User: A phenylalanine on a target loop, surrounded by binder side chains, marks this site. The target is a restriction endonuclease from Bifidobacteriaceae, and the binder is a 65-residue minibinder.

Target: METTRIWDSRNSRHATIEHETLRPCPFCGGTPRIDDDVDDTTERYTVRCNCGGSMPGRYVPFDPSFQARVTCLYSAVERWNRRG

Starting binder: WNLEELEYLRLVASEDTYLEIEREGDRYRVVIYHREDDDEYAYSITASEEELRRYRNNIFNFLFQ

Predicted complex (target, then binder):
Amino acid sequence: METTRIWDSRNSRHATIEHETLRPCPFCGGTPRIDDDVDDTTERYTVRCNCGGSMPGRYVPFDPSFQARVTCLYSAVERWNRRG
Amino acid sequence: WNLEELEYLRLVASEDTYLEIEREGDRYRVVIYHREDDDEYAYSITASEEELRRYRNNIFNFLFQ
């Protein structure tokens, strides 16, 4: 298990989110990280490796809630770790 | 797979997973698609020919483990 800190603006605090350890990158075998991707319409999390490999999490457009961001983070981790 | 003359490749790994490689100029867009019951997603990278040769075994192991 690993942890990632994300900002919870509703409660004005950082939350520590525990999730499964990220498996090696399917392209380069390197150690990936969780990025906080921001675009014009939403914030979401993506698992990304320095080689450029990426896997975004599932998000709901225009839902800024903390729970939606946590769900996105979990889905990114789950998708990245899926094998088979 | 031989990258020297590769323009496009689609490799079916299973009912739910396939690899797609498409040449984009001097680089390659490599996508591993996966479909589940109510979700469809993809790992993706843009890589040079040299990088893709280096990643080949990792990708193959990922697809056919």

How do they meet?

Expert: All structures and outcomes here are computed rather than measured, with each effect judged by comparing predicted interfaces. The binder's fourth strand pairs with the target backbone at Ser54, while binder Ile32, Tyr43, Ile45 and residues of its helix gather around that phenylalanine, Phe27. Acidic binder residues meet target arginines nearby. This design is our first baseline.

User: What happens with binder mutations Asp39 to Ala and Tyr41 to Glu?

Expert: The candidate is predicted to bind more weakly. On the fourth strand, Asp39 forms salt bridges with target Arg58 and Arg79, while Tyr41 lies against target Met55 and Arg79 and hydrogen-bonds to Arg82. Losing either the charge or the ring could matter, but the candidate cannot be placed reliably, so its contacts are unknown.

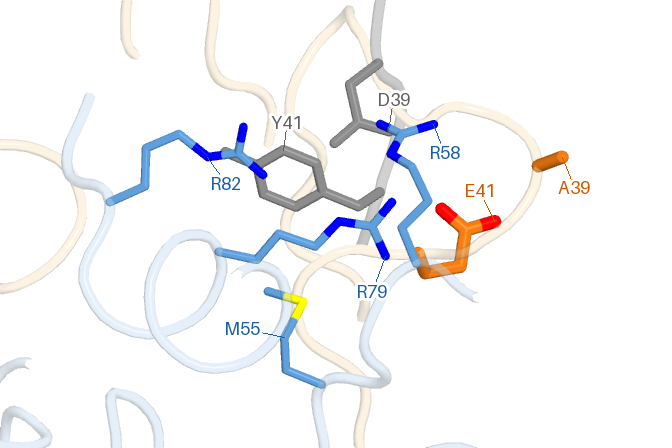
Tyr41 to Glu and Asp39 to Ala, with old side chains gray, new ones orange, and target Met55, Arg58, Arg79 and Arg82 blue. These views use one predicted model apiece and draw its polar contacts as dashes; the text counts only contacts that most of the models share.

User: And Ser44 to Tyr with Ile45 to Asp?

Expert: This scores below the baseline. Tyr44 keeps the backbone pairing with target Ser54 but loses serine's side-chain hydrogen bond. Asp45 occupies isoleucine's place against target Phe27, Cys51, Gly52 and Gly53, and bonds to the Gly53 backbone. That bond may not repay the cost of putting a charge on a largely nonpolar patch.

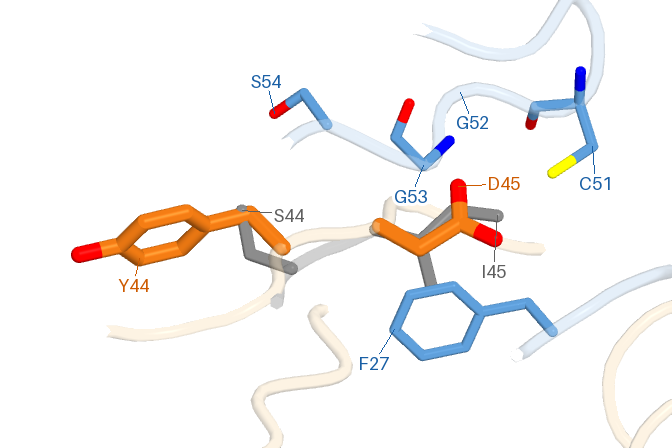
Ile45 to Asp and Ser44 to Tyr beside target Phe27 and Cys51 through Ser54.

User: What about Ile32 to Leu and Tyr55 to Phe?

Expert: The modelled interaction gets weaker. Ile32, on the third strand, touches target Phe27, and helical Tyr55 touches target Phe27 and Cys28. No dependable arrangement emerges for the candidate, leaving it unclear whether the altered branching or the missing hydroxyl matters.

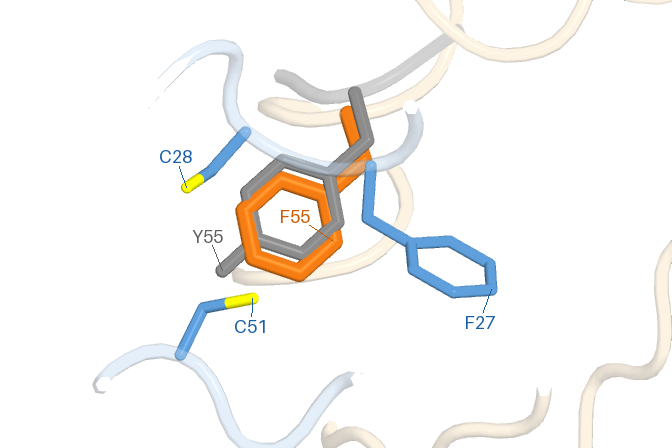
Tyr55 to Phe near target Phe27, Cys28 and Cys51.

User: How do Asp39 to Val and Tyr43 to Glu fare?

Expert: Predicted binding is weaker. Tyr43 nestles among target Pro26, Phe27, Met55 and Trp80 and hydrogen-bonds to the target backbone. Glutamate probably suits that hydrophobic hollow poorly, and valine cannot make Asp39's salt bridges, though the new geometry is too uncertain to interpret.

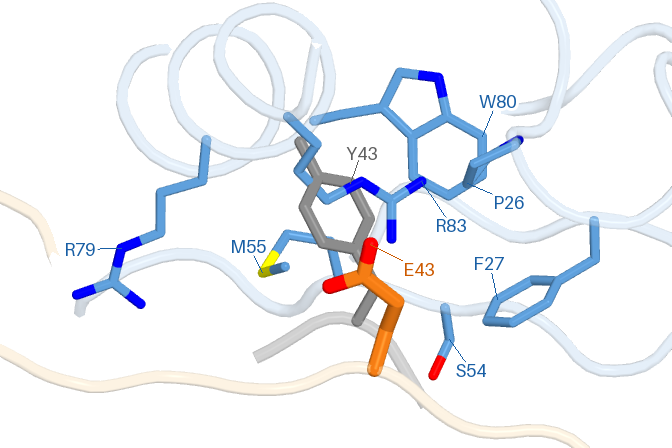
Tyr43 to Glu among target Pro26, Phe27, Met55 and Trp80.

User: What of Ala42 to Leu with Gln65 to Ser?

Expert: That pair scores far below the baseline. Ala42 grazes target Ser54, Met55 and Pro56, and terminal Gln65 rests against target Arg83. Leucine might crowd the paired strands, or serine might fall short of the arginine. Without a trustworthy placement, both remain guesses.

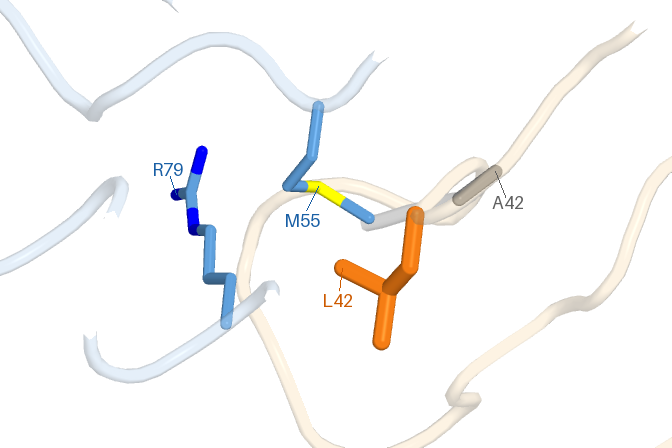
Ala42 to Leu near target Met55 and Arg79.

User: And Ala42 to Gly with Ile45 to Val?

Expert: This candidate is predicted to bind more tightly, and both mutations enter the baseline. Val45 retains isoleucine's contacts with target Phe27 and Cys51 through Gly53, while Gly42 still brushes target Ser54 and Met55 but no longer Pro56. Smaller residues may let the strands settle together, although such similar contacts do not explain the gain or assign it to either mutation.

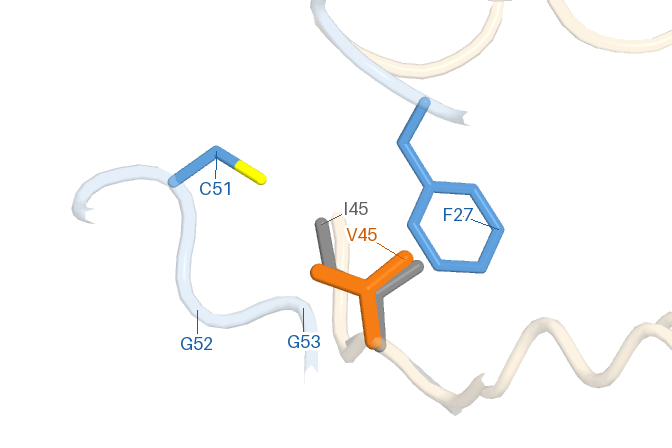
Ile45 to Val beside target Phe27, Cys51, Gly52 and Gly53.

User: What do Trp1 to Phe and Asp39 to Glu do?

Expert: The modelled interaction is essentially unchanged, so the baseline stays. Neither residue at position 1 steadily meets the target. Glu39 reaches target Arg58 as well as Arg79, which Asp39 already pairs with, but binder Tyr43 loses a hydrogen bond to target Arg83. These changes may cancel.

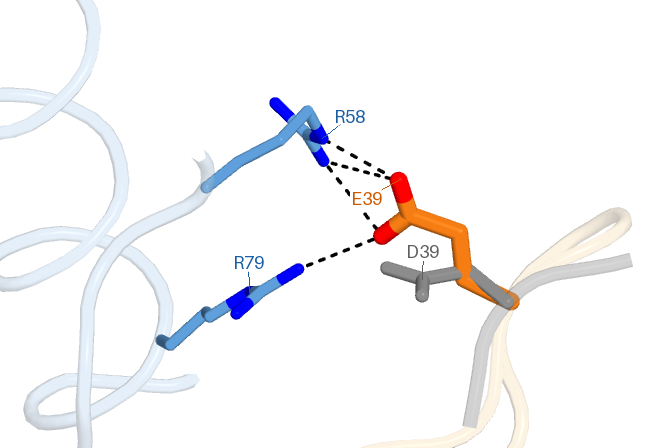
Asp39 to Glu with target Arg58 and Arg79.

User: How about Thr17 to Leu, Asp37 to Gly and Tyr43 to His?

Expert: The modelled interaction gets stronger, and all three carry forward. Leu17, on the second strand, reaches target Gly84, where threonine has no lasting contact. Loop position 37 stays out of the interface. His43 keeps a ring in tyrosine's hollow and a bond to the target Trp80 backbone, while giving up tyrosine's other hydrogen bonds. The backbone of binder Arg35 also gains a bond to target Arg82. The new contacts may outweigh the losses, but no mutation can be credited alone.

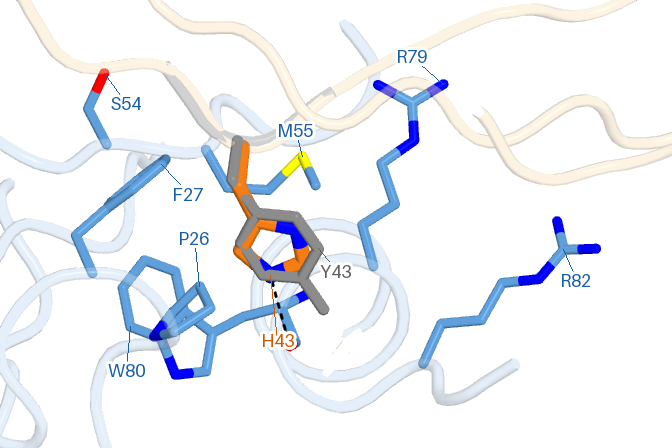
Tyr43 to His among target Pro26, Phe27, Met55 and Trp80.

User: What follows from Ser14 to Leu, Glu36 to Tyr and Phe62 to Asp?

Expert: Binding is predicted to be much weaker. Ser14 and Glu36 only skim target Gly84 and Arg82, respectively, whereas helical Phe62 lies against target Pro26 and Arg83. Losing that aromatic surface is a plausible cause, but the mutations come together and the candidate's position is unresolved.

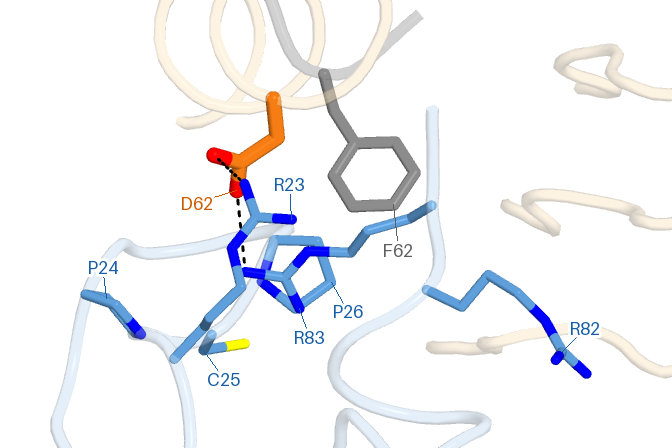
Phe62 to Asp near target Pro26, Arg82 and Arg83.

User: And Leu17 to His, Ser44 to Leu and Val45 to Thr?

Expert: These score far below the baseline. His17 still meets target Gly84, but Leu44 loses the side-chain bond to target Ser54. Thr45, shaped like valine but polar, keeps target Phe27 while trading its packing along Cys51 through Gly53 for hydrogen bonds to the backbone there. Binder Arg35 also loses its bond. New salt bridges from Glu36 and Asp39 to target Arg82 and Arg58 apparently cannot compensate.

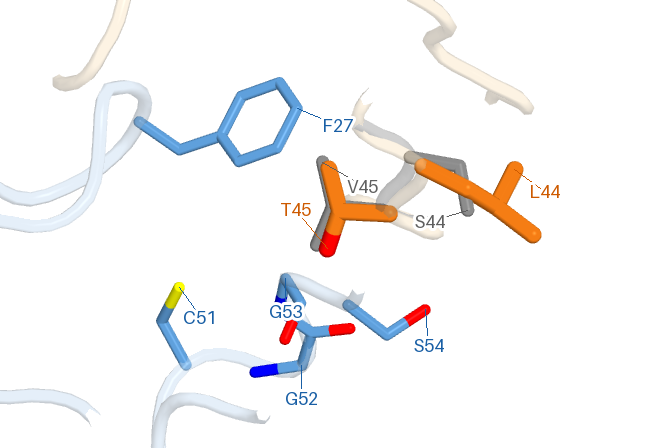
Val45 to Thr and Ser44 to Leu beside target Phe27 and Cys51 through Ser54.

User: What about Ser14 to Gln and Arg35 to Asp?

Expert: The candidate is predicted to bind more weakly. Gln14, on the first strand, loses a faint contact with target Gly84, and Asp35, on the third, loses the bond to target Arg82. Since that bond comes from the binder's backbone, the effect may be a local shift. Binder Glu36 and Asp39 again gain salt bridges without rescuing the design.

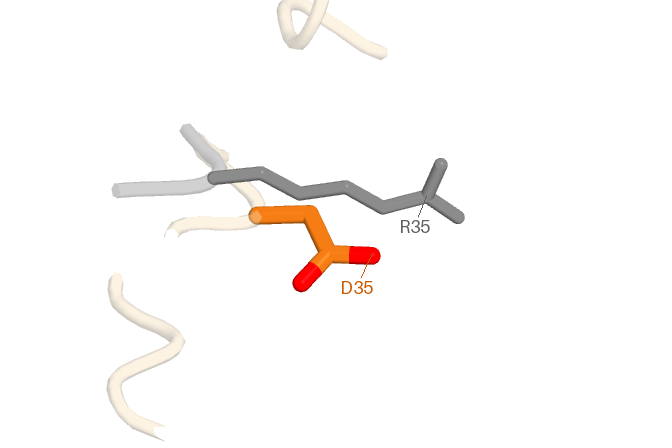
Arg35 to Asp, with no target residue close enough to be drawn.

User: How do Arg35 to Asp, Tyr41 to Val and Ile59 to Leu compare?

Expert: The modelled interaction gets much weaker. Asp35 and Val41 both lose hydrogen bonds to target Arg82, though valine still touches Met55 and Arg79. In the helix, Leu59 only grazes target Pro26 and Phe27, whereas isoleucine sits against Phe27. Binder His43 and Ser44 lose their hydrogen bonds too, including the strand pairing. This suggests a wider slippage, unrepaired by new links from binder Glu36 and Asn58.

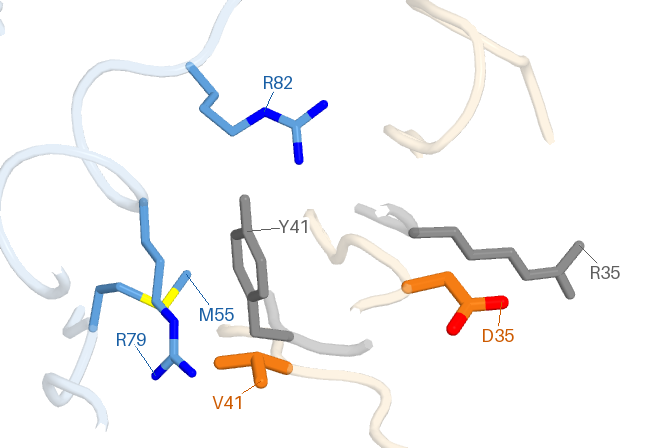
Tyr41 to Val and Arg35 to Asp with target Met55, Arg79 and Arg82.

User: What happens with Asp39 to Gln and Ser44 to Tyr?

Expert: It scores below the baseline. Gln39 lightly touches target Arg58 and Arg79, little different from aspartate's now marginal contact with Arg79. Tyr44 keeps the strand pairing and leans on target Ser54 and Pro56, but loses serine's side-chain bond. The added surface seems a poor exchange for a small, well-placed hydroxyl.

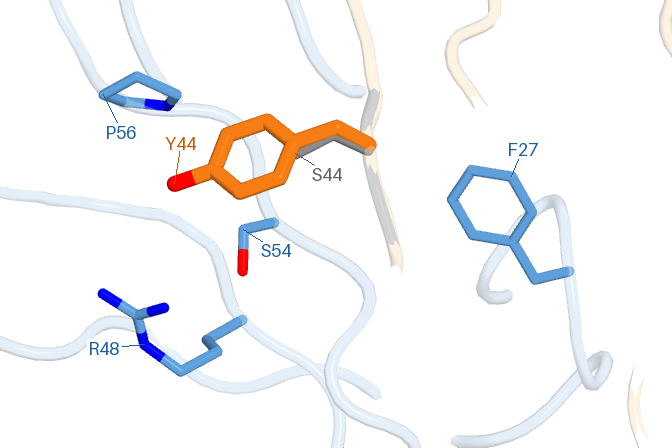
Ser44 to Tyr near target Phe27, Arg48, Ser54 and Pro56.

User: And His34 to Gln, Asp39 to Glu and Ser44 to Ile?

Expert: Predicted binding weakens. His34, on the third strand, rests against target Arg82, whereas glutamine bonds to its backbone. Glu39 gains salt bridges to target Arg58 and Arg79. However, Ile44 loses the side-chain bond to target Ser54, and His43 loses its bond to target Trp80, which may outweigh those gains.

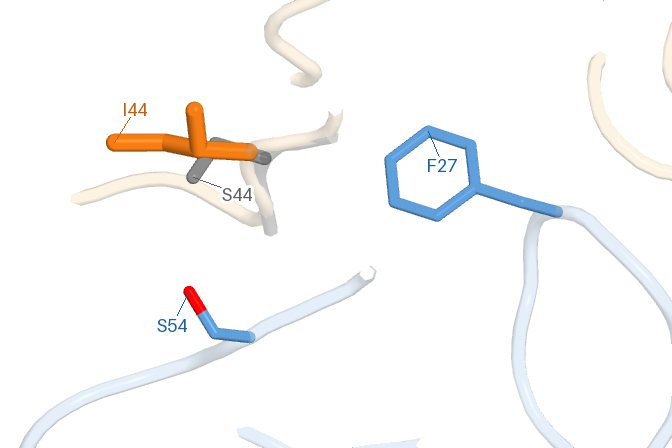
Ser44 to Ile beside target Phe27 and Ser54.

User: What about just His34 to Gln and Ser44 to Ile?

Expert: This scores far below the baseline. Gln34 makes the same trade, and the same bonds to target Ser54 and Trp80 disappear. The previous candidate differs only by Glu39, so its salt bridges probably soften the loss here, even though the earlier candidate with Phe1 and Glu39 shows no net gain.

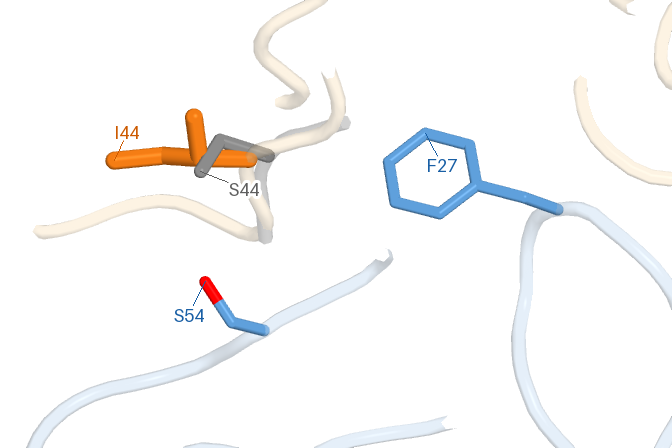
Ser44 to Ile with target Phe27 and Ser54.

User: How about Glu36 to Asp, Tyr41 to Arg and Val45 to Lys?

Expert: The candidate is predicted to bind much more weakly. Arg41 replaces tyrosine's ring with a positive charge close to target Arg79. Lys45 brings charge to valine's patch beside target Phe27, bonding to the Cys51 backbone but leaving Gly53, and binder Ser44 loses its side-chain bond. Repulsion and charge burial plausibly outweigh the new salt bridges from Asp36 to target Arg58 and Arg82, and from Asp39 to Arg58.

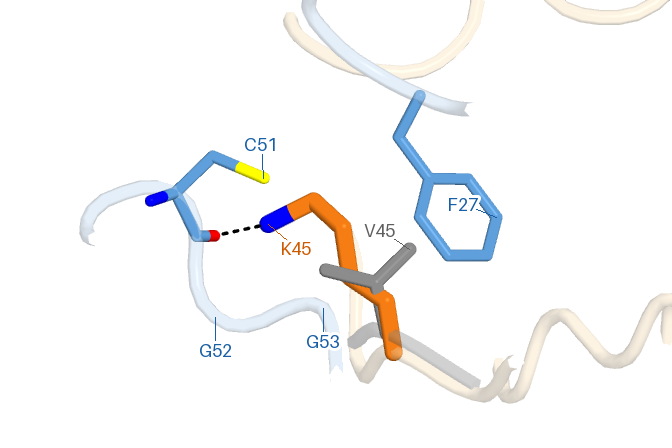
Val45 to Lys beside target Phe27, Cys51, Gly52 and Gly53.

User: And Glu50 to Asp, Asn57 to Ala and Asn61 to Arg?

Expert: The candidate scores about level with the baseline, which is kept. These helix positions make no persistent target contact before or after mutation, consistent with their having little effect.

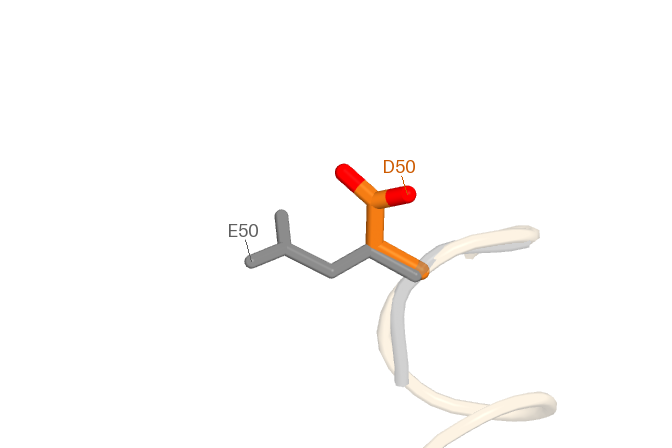
Glu50 to Asp, with no target residue near enough to be drawn.

User: Which design comes out best overall?

Expert: The one carrying Thr17 to Leu, Asp37 to Gly, Ala42 to Gly, Tyr43 to His and Ile45 to Val. It is predicted to bind much more tightly than the start, and its interface is modelled with confidence.

Final binder: WNLEELEYLRLVASEDLYLEIEREGDRYRVVIYHREGDDEYGHSVTASEEELRRYRNNIFNFLFQ

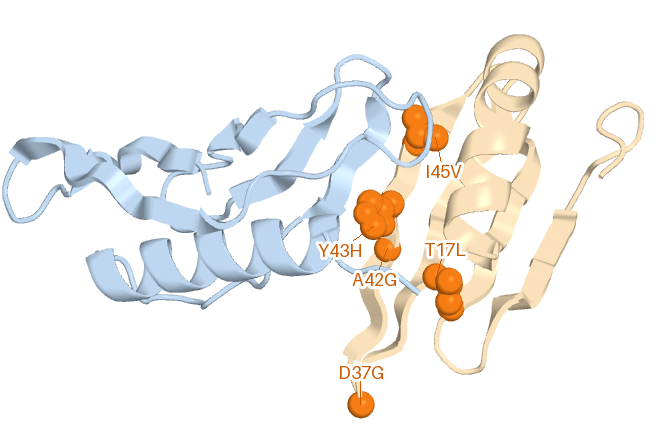
The whole final complex, with the target pale blue, the binder pale orange and side chains that differ from the start as orange spheres.

User: So what does this target want from a binder?

Expert: The predictions favor a largely hydrophobic cradle for target Phe27, built from binder Val30, Ile32, Val45, Tyr55 and Ile59, with Asn58 bonding to the phenylalanine's backbone. Along the binder's fourth strand, they favor tyrosine at 41 against target Met55 and Arg79, a tiny residue at 42, a hydrogen-bonding ring at 43 beside target Trp80, serine at 44 pairing with target Ser54, and a compact nonpolar side chain at 45. Binder Leu17, His34, Phe62 and the Arg35 backbone hold the target's tail, Arg82 through Gly84.

Because the mutations come in groups, these preferences are inferences. The predictions argue against bulk at 42 or 44, polar or charged residues at 45, and removing the rings at 41, 43 or 62. Salt bridges to the target's arginines may help, but not at the expense of the packing around its Phe27 or the hydrogen bonds to its Ser54.